# Nanobody edits against an FHA domain-containing protein from Gemmataceae

Target sequence: MRARLVSADGGPAIDLTKDMTLFGRDEDCDVRLEHKSVSKLHCVIVKTDGLLLLRDLGSTNGTRVNGQRVRRAALLPNDALAVANLKFVVKFGAELEKEDAEAGAKAKNDALAAQLRRNALPDVYPEPKTPKG

Starting nanobody, numbered sequentially along the chain: QVQLVESGGGVVQAGGSLRLSCAASGSNFRIFMMAWYRQAPGNVRRLVAAISTGDGTTNYEDSVRGRFTISRDNAENTVSLQMNSLKPEDTAIYYCNVFYMNLRTGRLRDSWGQGTQVTVSS

The two are predicted to dock like this:
């Protein structure tokens, strides 16, 4: 399954090529986000079984999906992902193929995506019990 | 749902080696990522190494790269950390962590072990 994060500010897209992608400010992250608001080891995205699974690693400024701070969430195509203040749009699977072909795919598939979000509810993030990197 | 049992900590001289092990048990879960964190006195708990249960992709913090090796056994739901060339700076409580789905509820969860002390004397 192909998956990509598209920067909301026109920056370069990020392809999720590994099963597990570590995001953060630290130089050893798979995706190094060089911004002070981003924790050294901020969050991971796991790509498995046609799903993208997000887990915040105890970040200081939080990880958000569609504006909601989460500790863990399933990501859906076109979800808005924020790593601290850095904003992305999630693309994977058939959504990537639609964008390659053309932009006219306004089907009832939006209803299916909303149903999948309800079935994979994120935990609301108050705070991890201990430390962030 | 998921219980983690860690072992393998102890006291070792600098330059020595230790192998940590952590077994996940319970029912109705699917693990996606297994990891080791550590917490030194006066510091925050930080990721040391992580491994995907899918393709085995690994990530390491910079200070342990080349010295530590994370590995997993999916059939036994076990993650291990081989720690070579240990330094006094590696002294910490090491915690096993898993990121998983509770299959009964469909919720994403994480669980922590109780921690195991590693002390490296100079």

All structures and binding outcomes described here were predicted computationally, not measured.

## CDR2 near target Asp19 and Leu22

The first step combined G54S, N59G and N97F, which appeared to hurt predicted binding. In CDR2, Ser54 added a hydrogen bond to target Asp19, but Gly59 gave up the asparagine's packing on target Leu22. In CDR3, Phe97 traded a hydrogen bond to target Arg55 for packing. Either loss could have contributed, and the starting design remained the parent.

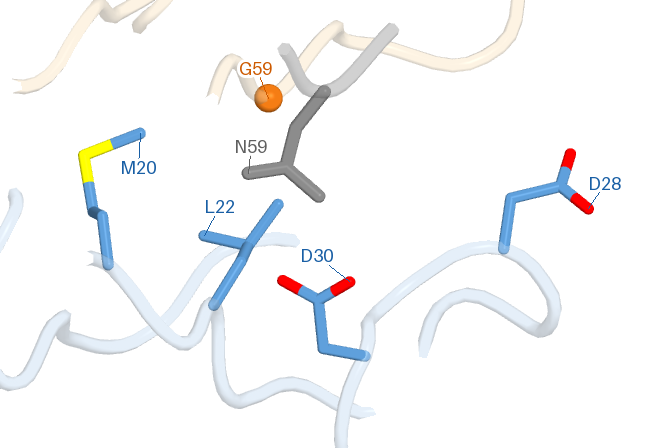
N59G near target Met20, Leu22, Asp28 and Asp30, with the old side chain in gray, the new in orange and target residues in blue. Only one of the repeated predictions is pictured each time, with dashes for its possible hydrogen bonds; the discussion ignores those that don't recur across predictions.

For G54S alone, predicted binding was essentially flat. The serine again hydrogen-bonded to target Asp19, but binder Asp55 lost its bond to that residue's backbone. The changes may have canceled, and the edit was not kept.

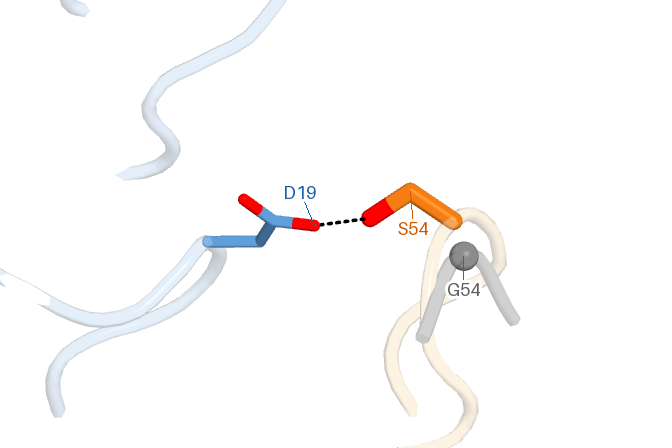
G54S beside target Asp19.

## CDR3 near target Leu53 and Arg72

The L108P variant's predicted affinity decreased. Binder Leu108 had packed against target Leu53, Arg72 and Ala73, whereas proline kept only the backbone hydrogen bond to Arg72. The lost packing was a plausible cost in this background, and the parent was retained.

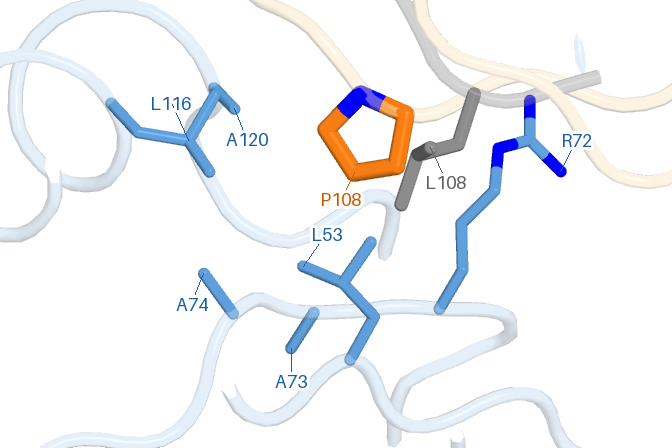
L108P near target Leu53, Arg72 and Ala73.

The binder bearing F99M, R107L and L108K fell far short of the parent in the model and docked differently. Binder Phe99 had rested on target Val46, Leu53, Arg55 and Arg72, but Met99 lay on Met20 and Val44. Lys108 moved to a salt bridge with target Asp30, and Leu107 met target Lys18 where arginine had made no steady contact. Replacing both nonpolar anchors probably destabilized the original pose, and the set was dropped.

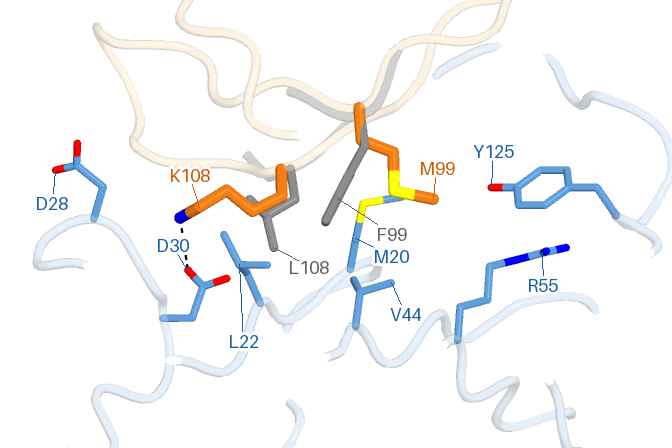
L108K and F99M near target Met20, Asp30 and Val44, with the parent overlaid on the variant's pose.

With G54T, N59G and F99Y, predicted affinity was sharply lowered. Binder Thr54 hydrogen-bonded to target Asp19, while Gly59 again gave up packing on target Leu22. Tyr99 gained a hydrogen bond to the backbone of target Leu54 but left Val46. The new polar contacts apparently did not repay the lost packing, and the parent stood.

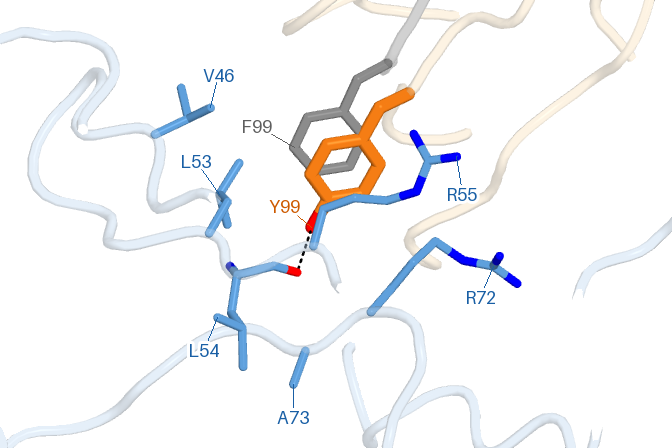
F99Y among target Val46, Leu53, Leu54, Arg55 and Arg72.

L108T with R109L appeared to hurt predicted binding severely. Binder Thr108 kept target Leu53 and the backbone bond to Arg72, but stopped packing on Arg72 and Ala73. Leu109 removed a positive charge near target Arg72, which might have been expected to help. The contacts did not fully explain so large a decline, and neither edit was kept.

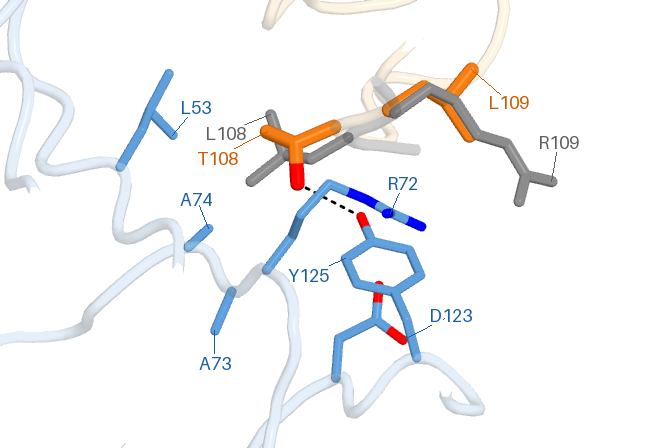
L108T and R109L near target Leu53, Arg72 and Ala73.

For T57S with L108P, predicted binding went up. Binder Pro108 held the backbone bond to target Arg72 and this time packed on Leu53. In CDR2, Ser57, like the threonine before it, only grazed the target. Nearby, binder Asp55 lost both its hydrogen bond to the backbone of target Asp19 and its unfavorable closeness to that residue's charge. Binder Asn59 gained a bond to the backbone of target Asp28, and framework Leu47 reached target Leu57.

Because L108P alone had fared worse, the smaller serine may have let the interface settle differently around the proline. This variant became the parent.

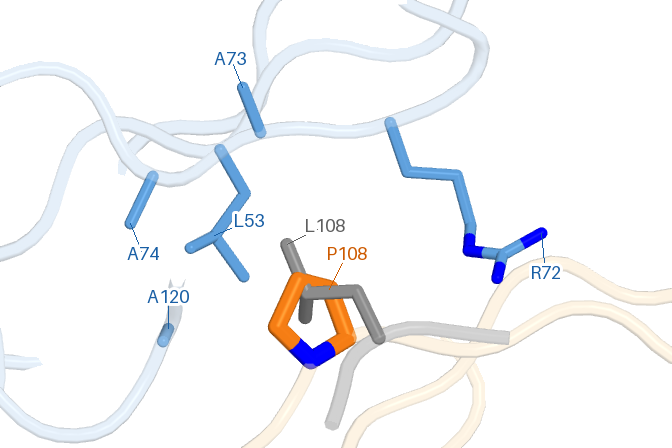
L108P, in the T57S background, near target Leu53, Arg72 and Ala73.

The R107K variant's predicted affinity decreased. Binder Arg107 had only brushed target Ala120, and lysine made no steady contact. So small a change did not explain the result, and arginine was retained.

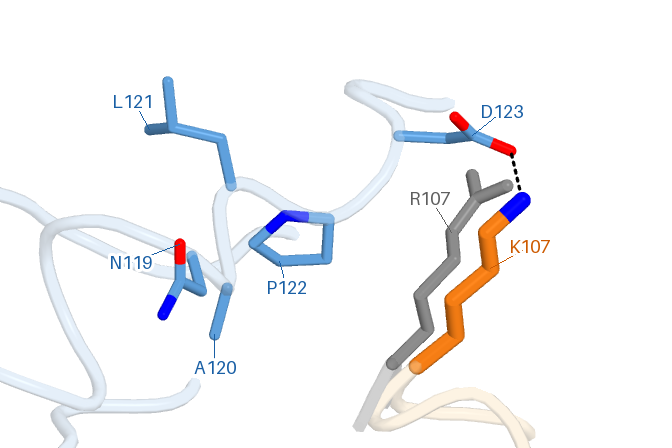
R107K near target Asn119, Ala120 and Leu121.

## CDR2 and CDR3 from target Leu22 to Asp49

The binder bearing N59H outperformed the parent in the model. Histidine preserved the packing on target Leu22 and hydrogen-bonded to Asp30 instead of the Asp28 backbone. A ring that both packs and donates hydrogen bonds plausibly suited this boundary between a nonpolar strand residue and an acidic loop. N59H was carried forward.

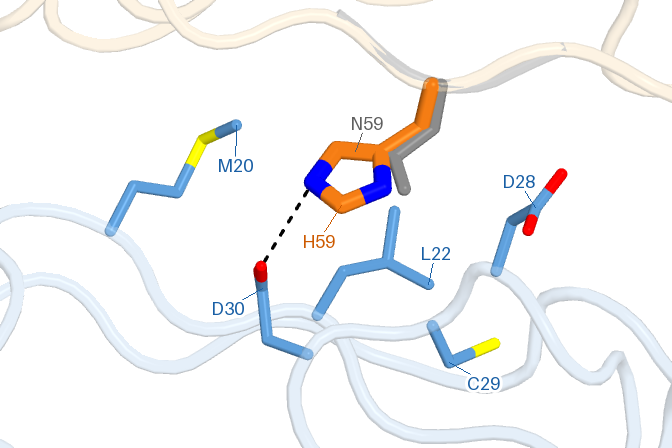
N59H near target Leu22, Asp28, Cys29 and Asp30.

With M33Q, S52N and F99Y, predicted affinity was greatly lowered, and the model could not place the binder reliably. In the parent, CDR1 Met33 had packed on target Met20, Val44 and Leu57, Ser52 on Met20, and Phe99 on the patch around Leu53. Added polarity against these largely nonpolar surfaces may have been responsible, although no single edit could be blamed. All were discarded.

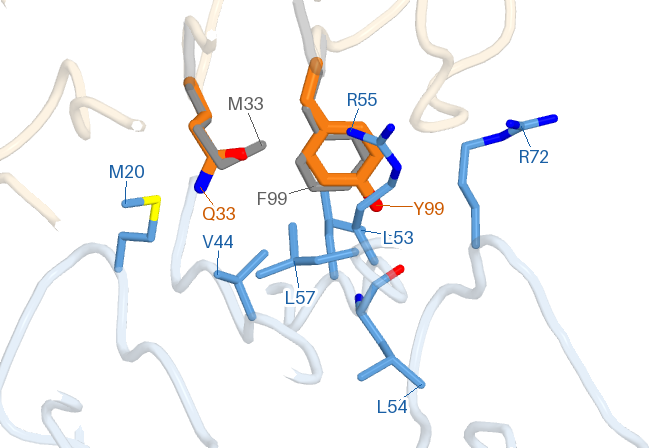
F99Y and M33Q, overlaid on the parent's pose, near target Met20, Val44, Leu53 and Arg55.

L103T appeared neutral for predicted binding. Neither side chain at this CDR3 position touched the target consistently, and the parent was unchanged.

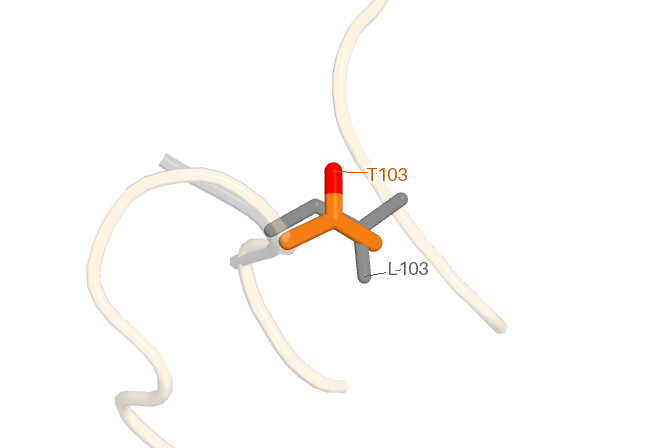
L103T, with no target residue close enough to be drawn.

For G54S, M101K and L103T together, predicted binding went up. Binder Met101 had barely reached target Leu51 and Leu53. Lys101 packed on and hydrogen-bonded to target Thr48, and formed a salt bridge with Asp49 as binder Arg30 lost its own. Ser54 packed on target Asp19, while Thr103 stayed clear of the target.

G54S and L103T had each been neutral alone, making the lysine the likeliest contributor, though it was never isolated. All three edits entered the parent.

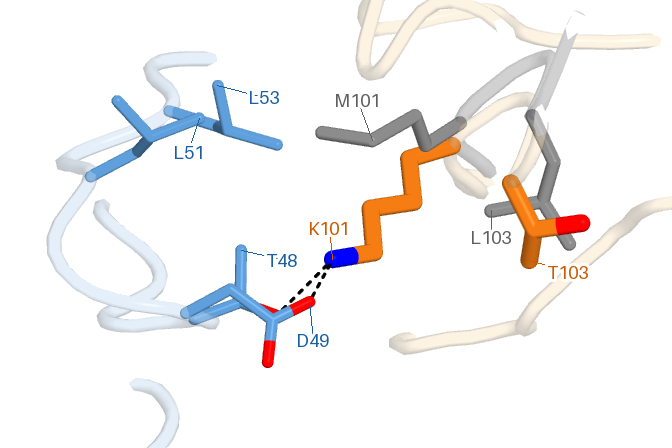
M101K and L103T, with target Thr48, Asp49, Leu51 and Leu53.

## CDR3 and CDR2 across the target's strands

With the reversions H59N, T103L and P108L, predicted affinity decreased steeply and the pose shifted. Binder Asn59 kept target Leu22 but lost Cys29 and the Asp28 backbone bond that histidine made in this parent. Leu108 kept target Leu53 but lost Arg72, and position 103 still made no steady contact. Binder Phe99 also left target Val44 and Val46, and Lys101 lost its bond to Thr48.

Leucine had beaten proline at position 108 in the starting design, so the preference there may depend on the surrounding residues. The reversions were not kept.

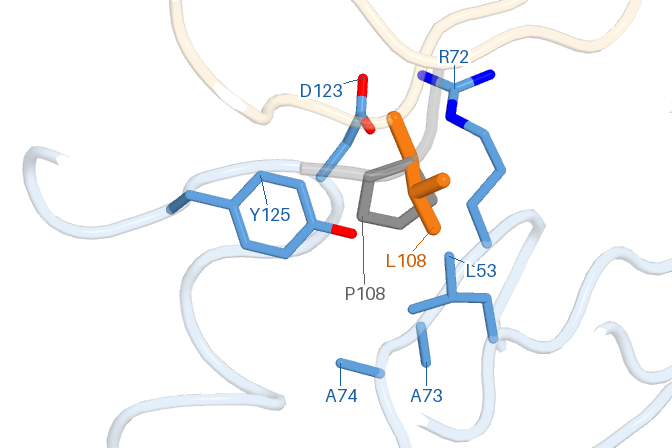
P108L near target Leu53, Arg72 and Ala73.

The binder bearing F99Y alone substantially underperformed the parent in the model. The pose shifted, and the ring left target Val44, Val46, Leu53, Arg55 and Arg72 for Arg117 and Leu121. Binder Ser54 and His59 lost packing too. The added hydroxyl probably fitted poorly in this snug site, consistent with both earlier Tyr99 variants. Phenylalanine was retained.

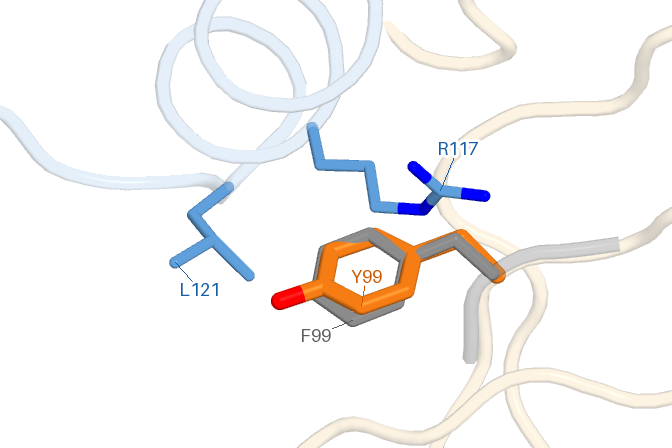
F99Y near target Arg117 and Leu121, with the parent overlaid on the variant's pose.

With S52G and D55N, predicted affinity was strongly lowered. Binder Gly52 gave up the serine's packing on target Met20, and neutral Asn55 lost the aspartate's salt bridge with target Lys18. Binder Phe99 also slipped off target Val44. Either CDR2 loss could have mattered, and the parent stood.

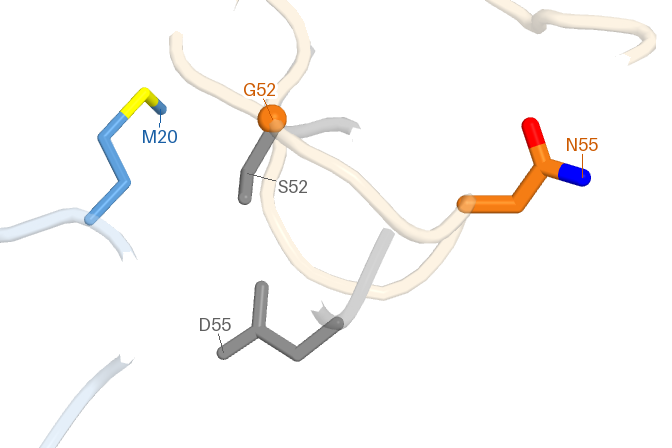
D55N and S52G near target Met20, with the parent overlaid on the variant's pose.

## The whole interface

The best design carried G54S, T57S, N59H, M101K, L103T and L108P. It was predicted to bind far better than the starting nanobody, with a confidently modeled interface.

Its sequence was: QVQLVESGGGVVQAGGSLRLSCAASGSNFRIFMMAWYRQAPGNVRRLVAAISTSDGSTHYEDSVRGRFTISRDNAENTVSLQMNSLKPEDTAIYYCNVFYKNTRTGRPRDSWGQGTQVTVSS

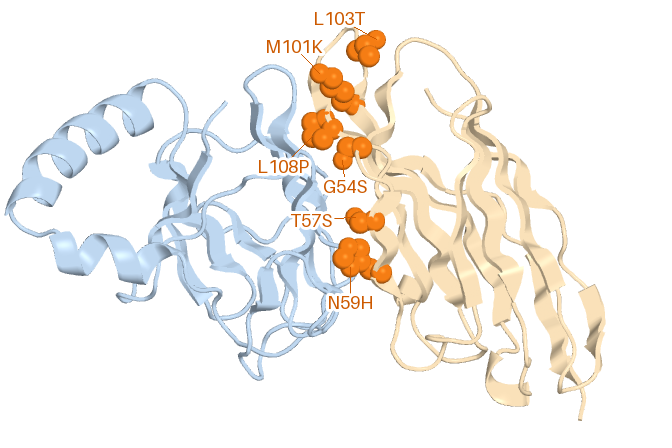
The final complex, with the target in pale blue, the binder in pale orange and the edited side chains as orange spheres.

The predictions favored a nonpolar center on the target's strands. Binder Phe99 covered target Val44, Val46 and Leu53 and lay against Arg55 and Arg72, with Phe32 and Met33 extending the packing to Thr48, Met20 and Leu57. Position 108 contributed packing on target Leu53 and a backbone bond to Arg72, with proline favored only in designs that also carried Ser57.

Around that center, the model favored complementary polar groups. Histidine suited binder position 59, between target Leu22 and the acidic loop. Binder Lys101 paired with target Asp49, Asp55 with Lys18, and Asp110 with Arg55 and Arg72. Framework Asp62 paired with target Lys40, and Arg65 with Asp26 and Asp28, although the roles of binder positions 62, 65 and 110 were never tested by edits.

Binder position 103 tolerated either leucine or threonine. The predictions argued against tyrosine at 99 and lysine at 107 and, from combined edits only, against glycine at 52 or 59, glutamine at 33, methionine at 99, threonine or lysine at 108, and removing the charge at 55.